# Side-chain swaps in a minibinder for an AcrR family regulator

The surface this binder covers, on an AcrR family transcriptional regulator from Pseudomonadota, is a mostly helical, nonpolar strip edged with charged residues. The 69-residue binder lays two helices along it, joined by a loop.

Target sequence: MTNASHKMTSRAEAPLADGRRERSRSSRSKIVAAMLDLVGEGDVAPSAARVAEVAGVGLRSVFRHFDDMDELYREMGEVIAAQVMPIILEPPSGASWKEKLFDIADRRAVVFETILPYRISASLKRFQSPYLMQDYRRMLRLESDTTEAHLPVSVKADVAGTRSLNVILSFQTWRLLRHDQELPIEDAKAVVRRLLSDAMSGMPEE

Starting binder: EITLESLLQQVGQFFEFFGAIFRFLQYFFENGGGKSEYVQELIEEFEEKAEEYLEEIEEDFEELLRSLE

In silico complex, binder last:
């Protein structure tokens, strides 16, 4: 299953106090972290000056990274993916496929909250960047594929039904409720659960 | 309860679920991310989780065989 075609690189481990594994940080890694911090605080397009201040690096170094915004966002995406992947990798719980979809909805609320500031910031440039558009479409494929992995064949045969489930469980539905309509998290979760319940009503149990 | 049908569903779900995640991770390889320690940790976590799931399938298969004595 796993095809790691490149040599596994052992992280440089400094046996610091506490026995924790820590990676050394470069100026690039500090800039990426500063971008994520600022974006996470609601600054959808942080200035180079602000990034330099937060990262503790020279302004010229930040400008160099801003010359390749696709690479910067790719590196940010790697950090975000590392944060949410443990949640994504856990298979959904439930005795039935319908119960599993409710579990997926709950887990995705956590994942979507984590990625929301990053995805909003990226969306400012997505329609002008083939890379950012491709990255966004890869996320959409992950959403649909991991939902559909749990659907019975009878449900998958209903294309409109399957696509309705994908829409309900999508990042864009969550963004609409949370960011655009400004619903509190619990209200957004309730809307998603209501839509999901209604859509699955009448679908086969197996 | 472990039946042949439920076991086959587990196997199918394994390939679909972890396959989807693996295709998502390939993106980072294609864009030079194989050098990133974050990507390497993602791959290690993926392999560990996939292996845990396969071990559960294997245990269920062994249980099914015992039930057929």
């Amino acid at each position: 299953m796993t095809n790691a075609s490149h040599k596994m690189t052992s992280r440089a481990e400094a046996p610091l106090a506490d026995g924790r594994r820590e990676r050394s940080r470069s100026s690039r890694s500090k800039i990426v972290a500063a971008m994520l911090d600022l974006v996470g605080e609601g600054d959808v397009a942080p200035s180079a000056a602000r990034v330099a201040e937060v990262a503790g690096v020279g302004l010229r170094s930040v400008f160099r990274h801003f010359d390749d915004m696709d690479e910067l966002y790719r590196e940010m995406g790697e950090v975000i993916a590392a944060q949410v992947m443990p949640i994504i990798l856990e298979p959904p719980s439930g005795a039935s496929w319908k119960e599993k979809l409710f579990d997926i909805a709950d887990r995705r609320a956590v994942v979507f909250e984590t990625i929301l500031p990053y995805r909003i910031s990226a969306s400012l440039k997505r329609f002008q960047s083939p890379y950012l558009m491709q990255d966004y479409r890869r996320m959409l494929r992950l959403e649909s594929d991991t939902t559909e992995a749990h659907l019975p064949v009878s449900v998958k045969a209903d294309v409109a039904g399957t696509r309705s489930l994908n829409v309900i469980l999508s990042f864009q539905t969550w963004r609409l409720l949370r960011h655009d309509q400004e619903l509190p998290i619990e209200d957004a979760k309730a809307v998603v659960r209501r839509l999901l319940s209604d859509a699955m009503s009448g679908m086969p149990e197996e | 309860e472990i039946t042949l049908e439920s076991l086959l569903q587990q196997v199918g779900q394994f390939f679909e679920f972890f396959g989807a995640i693996f295709r998502f991770l390939q993106y980072f390889f294609e864009n030079g991310g194989g050098k990133s320690e974050y990507v390497q940790e993602l791959i290690e976590e993926f392999e560990e989780k996939a292996e845990e799931y396969l071990e559960e399938i294997e245990e269920d298969f062994e249980e099914l065989l015992r039930s057929l004595e």

All structures and outcomes here are computer predictions, with binding judged by a model's score for the interface and never measured. Each trial makes swaps in the binder and is compared with the parent sequence, the best design so far.

## I21L and Y53W

What happens when Ile21, which rests on target Ile88 and Leu89, becomes leucine, and Tyr53, on target Pro91, becomes tryptophan? The pair is predicted to destabilize the complex greatly, and the binder cannot be placed reliably. Altered branching or the larger ring may spoil the fit.

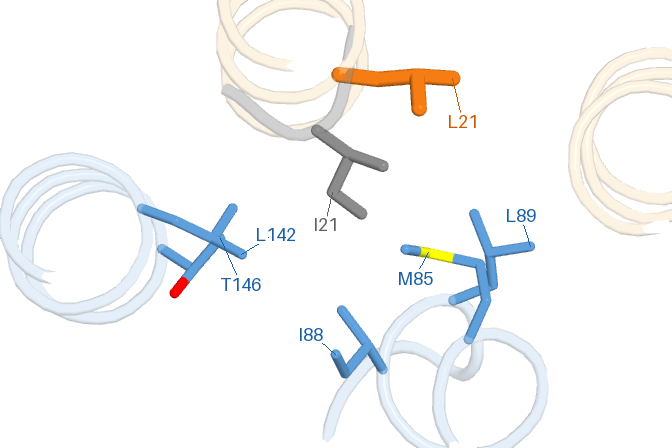
I21L laid onto the parent pose near target Ile88 and Leu89, with the old side chain gray, the new one orange and target residues blue. These views use one predicted model apiece and draw its polar contacts as dashes; the description keeps to bonds found in a majority of the models.

## F24I and L25F

Binder Phe24 lies against target Met85 and Leu142, while binder Leu25 only grazes that methionine. Can they become isoleucine and phenylalanine? By the score, the result is far inferior. No dependable pose emerges, but a ring at 25 apparently cannot stand in for one at 24.

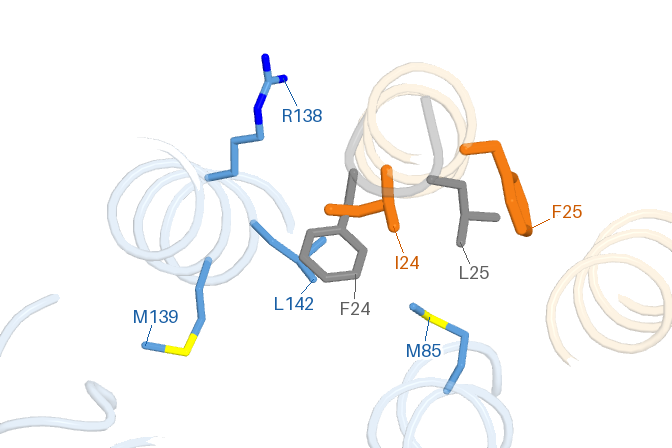
F24I and L25F with target Met85, Arg138, Met139 and Leu142.

## Q40E and Y53P

What if Gln40, with no steady target contact, becomes glutamate, and Tyr53, on target Pro91, becomes proline? Strong destabilization is predicted, leaving the binder's placement uncertain. Proline lacks the amide hydrogen that helices rely on and may distort the second helix.

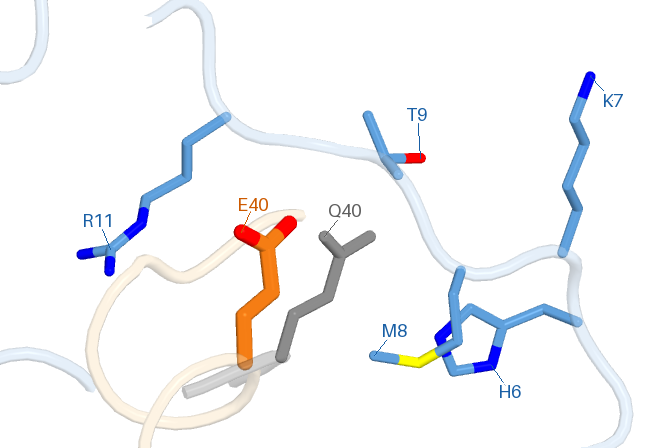
Q40E laid onto the parent pose, with target His6, Lys7, Met8, Thr9 and Arg11.

## I21F and E37Q

Does phenylalanine suit the place of Ile21, on target Ile88 and Leu89, when Glu37, with no lasting target partner, also becomes glutamine? This variant scores as far inferior and has no trustworthy pose. Both replacements of Ile21 fare badly, suggesting a close fit for isoleucine, though neither comes alone.

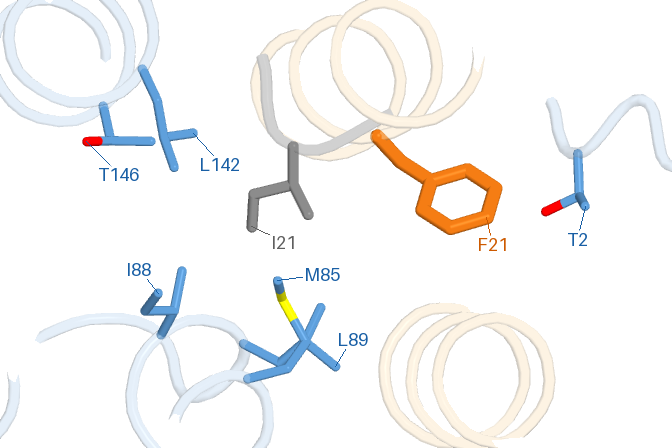
I21F laid onto the parent pose near target Met85, Ile88 and Leu89.

## F24L and F28R

Binder Phe24 covers target Met85 and Leu142, and Phe28 covers target Glu78 and Ala81. What do leucine and arginine do instead? The score rates them inferior. Leu24 touches target Arg138, while Arg28 hydrogen-bonds to the target's Gly77 backbone and pairs with Asp135, but also approaches Arg119. Binder Tyr27 loses its hydrogen bond to target Tyr131. Lost aromatic packing and like-charge repulsion may outweigh the new polar contacts.

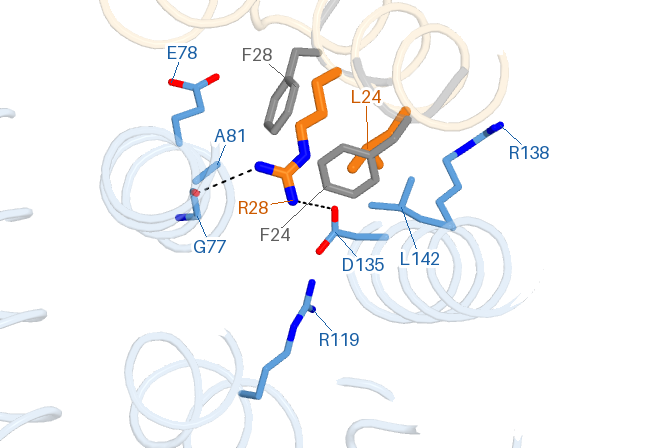
F24L and F28R with target Gly77, Arg119, Asp135 and Arg138.

## Y27K and F46L

Binder Tyr27 hydrogen-bonds to target Tyr131 and also touches Asp135 and Arg138; binder Phe46 meets target Leu89. How do lysine and leucine fare there? They are predicted to destabilize the complex severely. With no reliable structure, repulsion between the lysine and target Arg138 is only a possibility.

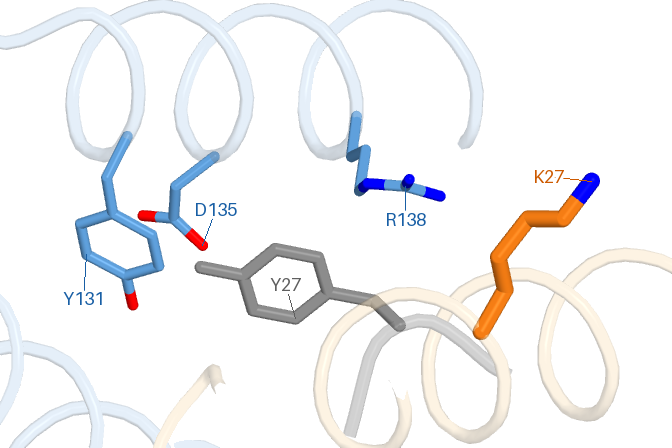
Y27K laid onto the parent pose near target Tyr131, Asp135 and Arg138.

## G33S and L42M

In the binder's loop, Gly33 brushes target Arg74 and Glu78; in its second helix, Leu42 sits on target Ala81, Ala82 and Met85. What follows from serine and methionine? Together they are predicted to stabilize the complex, and both enter the parent sequence. Met42 keeps the same partners, Ser33 has no steady one, and binder Tyr27 gains target Gln134 while losing its hydrogen bond to Tyr131. Flexible methionine may fit better, but the contacts do not clearly explain the gain.

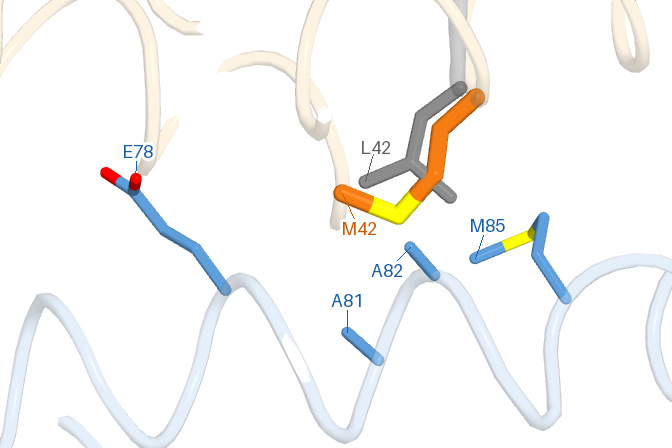
L42M with target Glu78, Ala81, Ala82 and Met85.

## E16L and F17R

Binder Glu16 touches target Ala149 and forms a salt bridge with Lys156, while binder Phe17 nestles among target Leu89, Glu90, Pro91, Thr146 and His150. Can leucine and arginine take over? The variant is far inferior by the score, with no credible pose. Burying a charge in the ring's place is a likely cost.

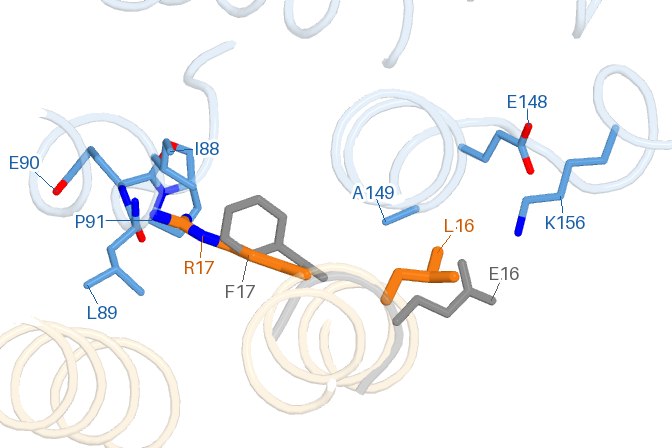
E16L and F17R laid onto the parent pose near target Leu89, Pro91, Ala149 and Lys156.

## F24Y and Y38A

What if Phe24, now against target Met85, Arg138 and Leu142, becomes tyrosine, while Tyr38, on target Glu78, Val79 and Ala82, shrinks to alanine? The score hardly moves, and the parent sequence stays. Tyr24 keeps those neighbors, probably because the ring survives. Ala38 reaches only target Glu78, and binder Tyr27 leaves target Gln134.

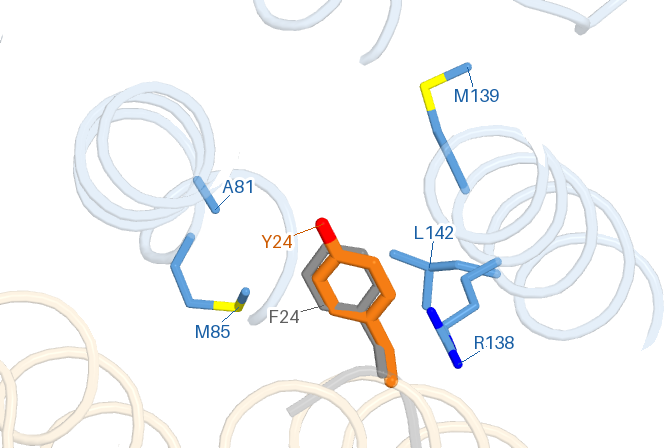
F24Y with target Met85, Arg138 and Leu142.

## Q9E and Y38A

How does alanine for Tyr38, on target Glu78, Val79 and Ala82, combine with glutamate for Gln9, which does not consistently reach the target? Predicted stability is about level, so neither is kept. Glu9 finds no partner and Ala38 retains only target Glu78, suggesting that the tyrosine ring contributes little.

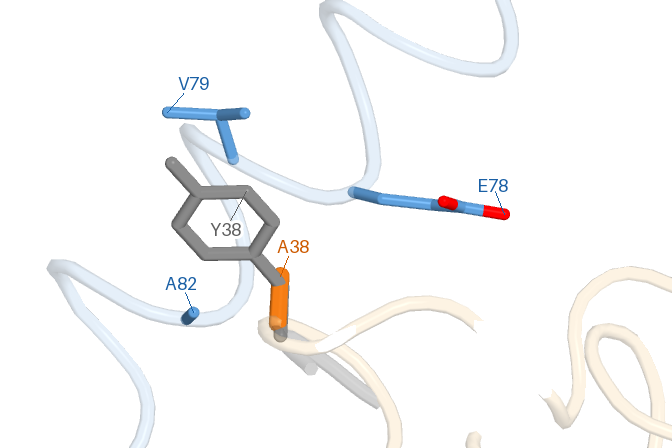
Y38A with target Glu78, Val79 and Ala82.

## Y27G and F46Y

Binder Tyr27 leans on target Tyr131, Gln134 and Arg138, and Phe46 on target Leu89. What comes of glycine and tyrosine? The pair is superior by the score and joins the parent sequence. Gly27 just skims target Arg138, and Tyr46 stays on target Leu89. Binder Asn31 and Ser33 now pack against target Tyr131 and Glu78, respectively. Removing bulk may let the helix end and loop settle closer, though either swap could be responsible.

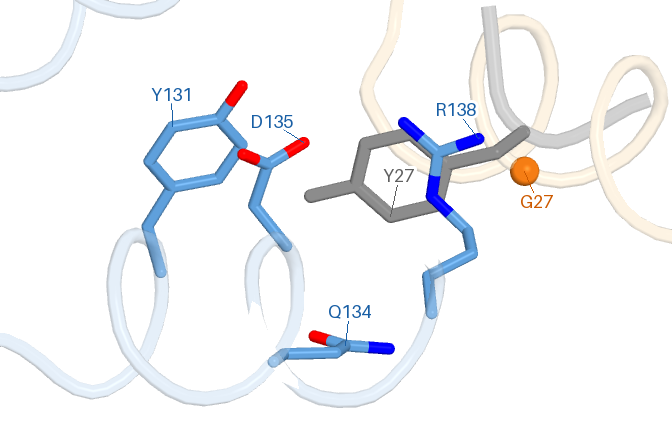
Y27G with target Tyr131, Gln134, Asp135 and Arg138.

## Y38A and E45M

What changes when Tyr38, on target Glu78, Val79 and Ala82, becomes alanine, and Glu45, which grazes target Met85, Pro86 and Leu89, becomes methionine? Little, by the score, and the parent sequence stands. Met45 lies on target Met85 and Pro86, Ala38 keeps only target Glu78, and binder Ser33 loses its packing there. The added nonpolar contact seems to bring little.

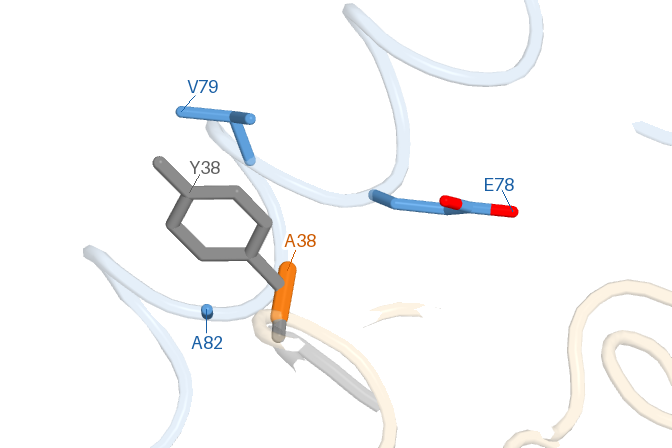
Y38A beside target Glu78, Val79 and Ala82.

## Y46L and Y53S

Can leucine replace Tyr46 on target Leu89 while serine replaces Tyr53 on target Pro91? The prediction is essentially unchanged, and neither carries forward. Leu46 holds its contact, Ser53 scarcely reaches the proline, and binder Phe17 gains target Pro92. Neither replaced ring seems essential here, which casts more suspicion on Y27K in the earlier pairing with F46L.

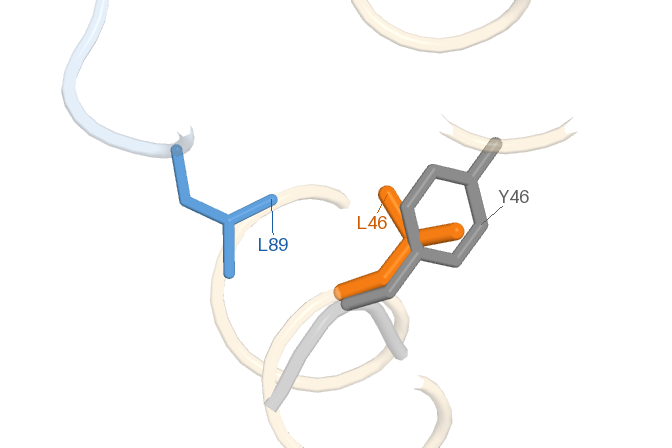
Y46L with target Leu89.

## A20N and E45Y

Binder Ala20 sits against target Asp145, and Glu45 lightly touches target Met85, Pro86 and Leu89. How do asparagine and tyrosine compare? A large destabilization is predicted. Asn20 hydrogen-bonds to the target's Asp145 backbone and Tyr45 meets target Pro86; binder Phe18 gains target Leu89, but Phe17 loses target Thr146. Extra bulk at 20 may nudge the first helix out of place.

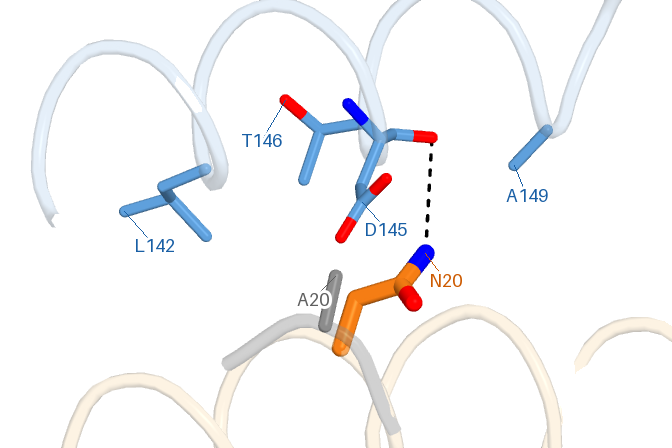
A20N with target Leu142, Asp145, Thr146 and Ala149.

## F17P and E41Q

What if Phe17, set among target Leu89, Glu90, Pro91, Thr146 and His150, becomes proline, and Glu41, with no regular target partner, becomes glutamine? The result is inferior by the score. Pro17 touches only target Ala149, Gln41 brushes target Ala82, and binder Ser33 no longer packs against target Glu78. Losing the ring's broad contact is the likeliest cause.

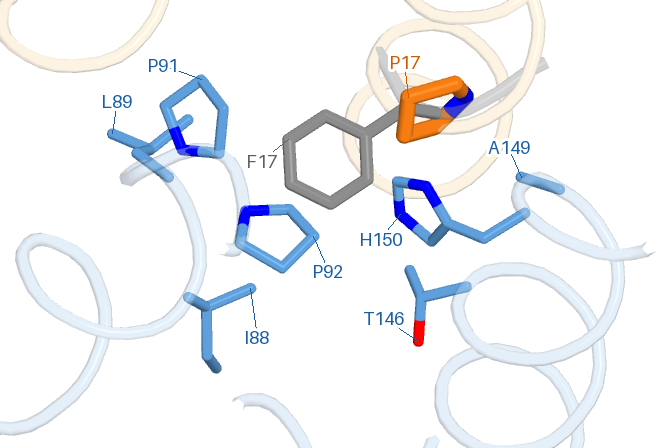
F17P with target Leu89, Pro91, Thr146, Ala149 and His150.

## E16D and E41N

Binder Glu16 touches target Ala149 and pairs with Lys156, while binder Glu41 makes no lasting contact. Do the shorter aspartate and asparagine matter? They score about even with the parent sequence, which stays. Asp16 keeps the alanine contact but loses the salt bridge, suggesting that the bridge is dispensable; Asn41 finds no target partner.

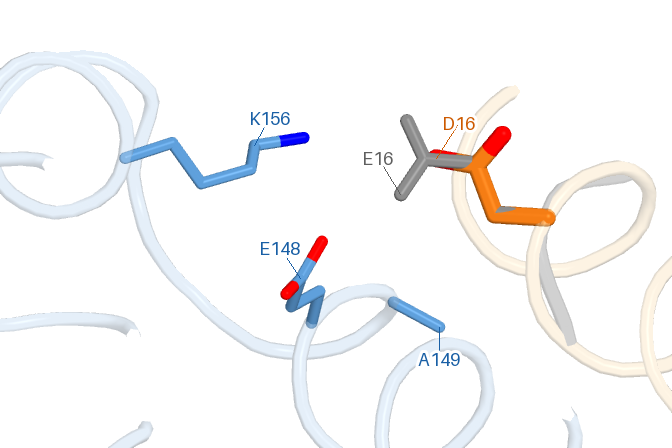
E16D with target Glu148, Ala149 and Lys156.

## What this target wants from a binder

The best design carries Y27G, G33S, L42M and F46Y. It is far superior to the start by the score, and its interface is confidently predicted.

Final binder: EITLESLLQQVGQFFEFFGAIFRFLQGFFENGSGKSEYVQEMIEEYEEKAEEYLEEIEEDFEELLRSLE

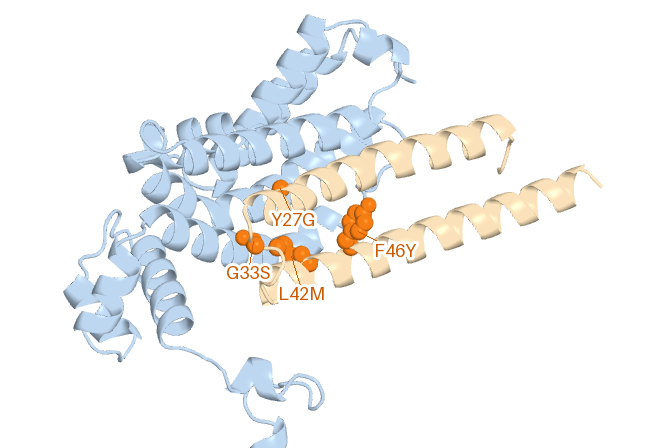
The final complex, with the target pale blue, the binder pale orange and side chains that differ from the start as orange spheres.

Because swaps come in pairs, lessons about single positions are inferences. The predictions favor a closely fitted nonpolar face on the binder's first helix: phenylalanine at 17 between target Leu89 and His150, small alanine at 20, isoleucine at 21 on target Ile88 and Leu89, and an aromatic ring at 24 over target Met85 and Leu142. Binder Phe28 is probably worth keeping too.

They also favor binder Met42 together with Ser33, and Gly27 together with Tyr46. Elsewhere there is latitude, since alanine at 38, leucine at 46, serine at 53 and aspartate at 16 appear tolerated. The predictions disfavor variants with positive charge at 17, 27 or 28, proline within the helices, added bulk at 20, a reshaped side chain at 21 or no ring at 24.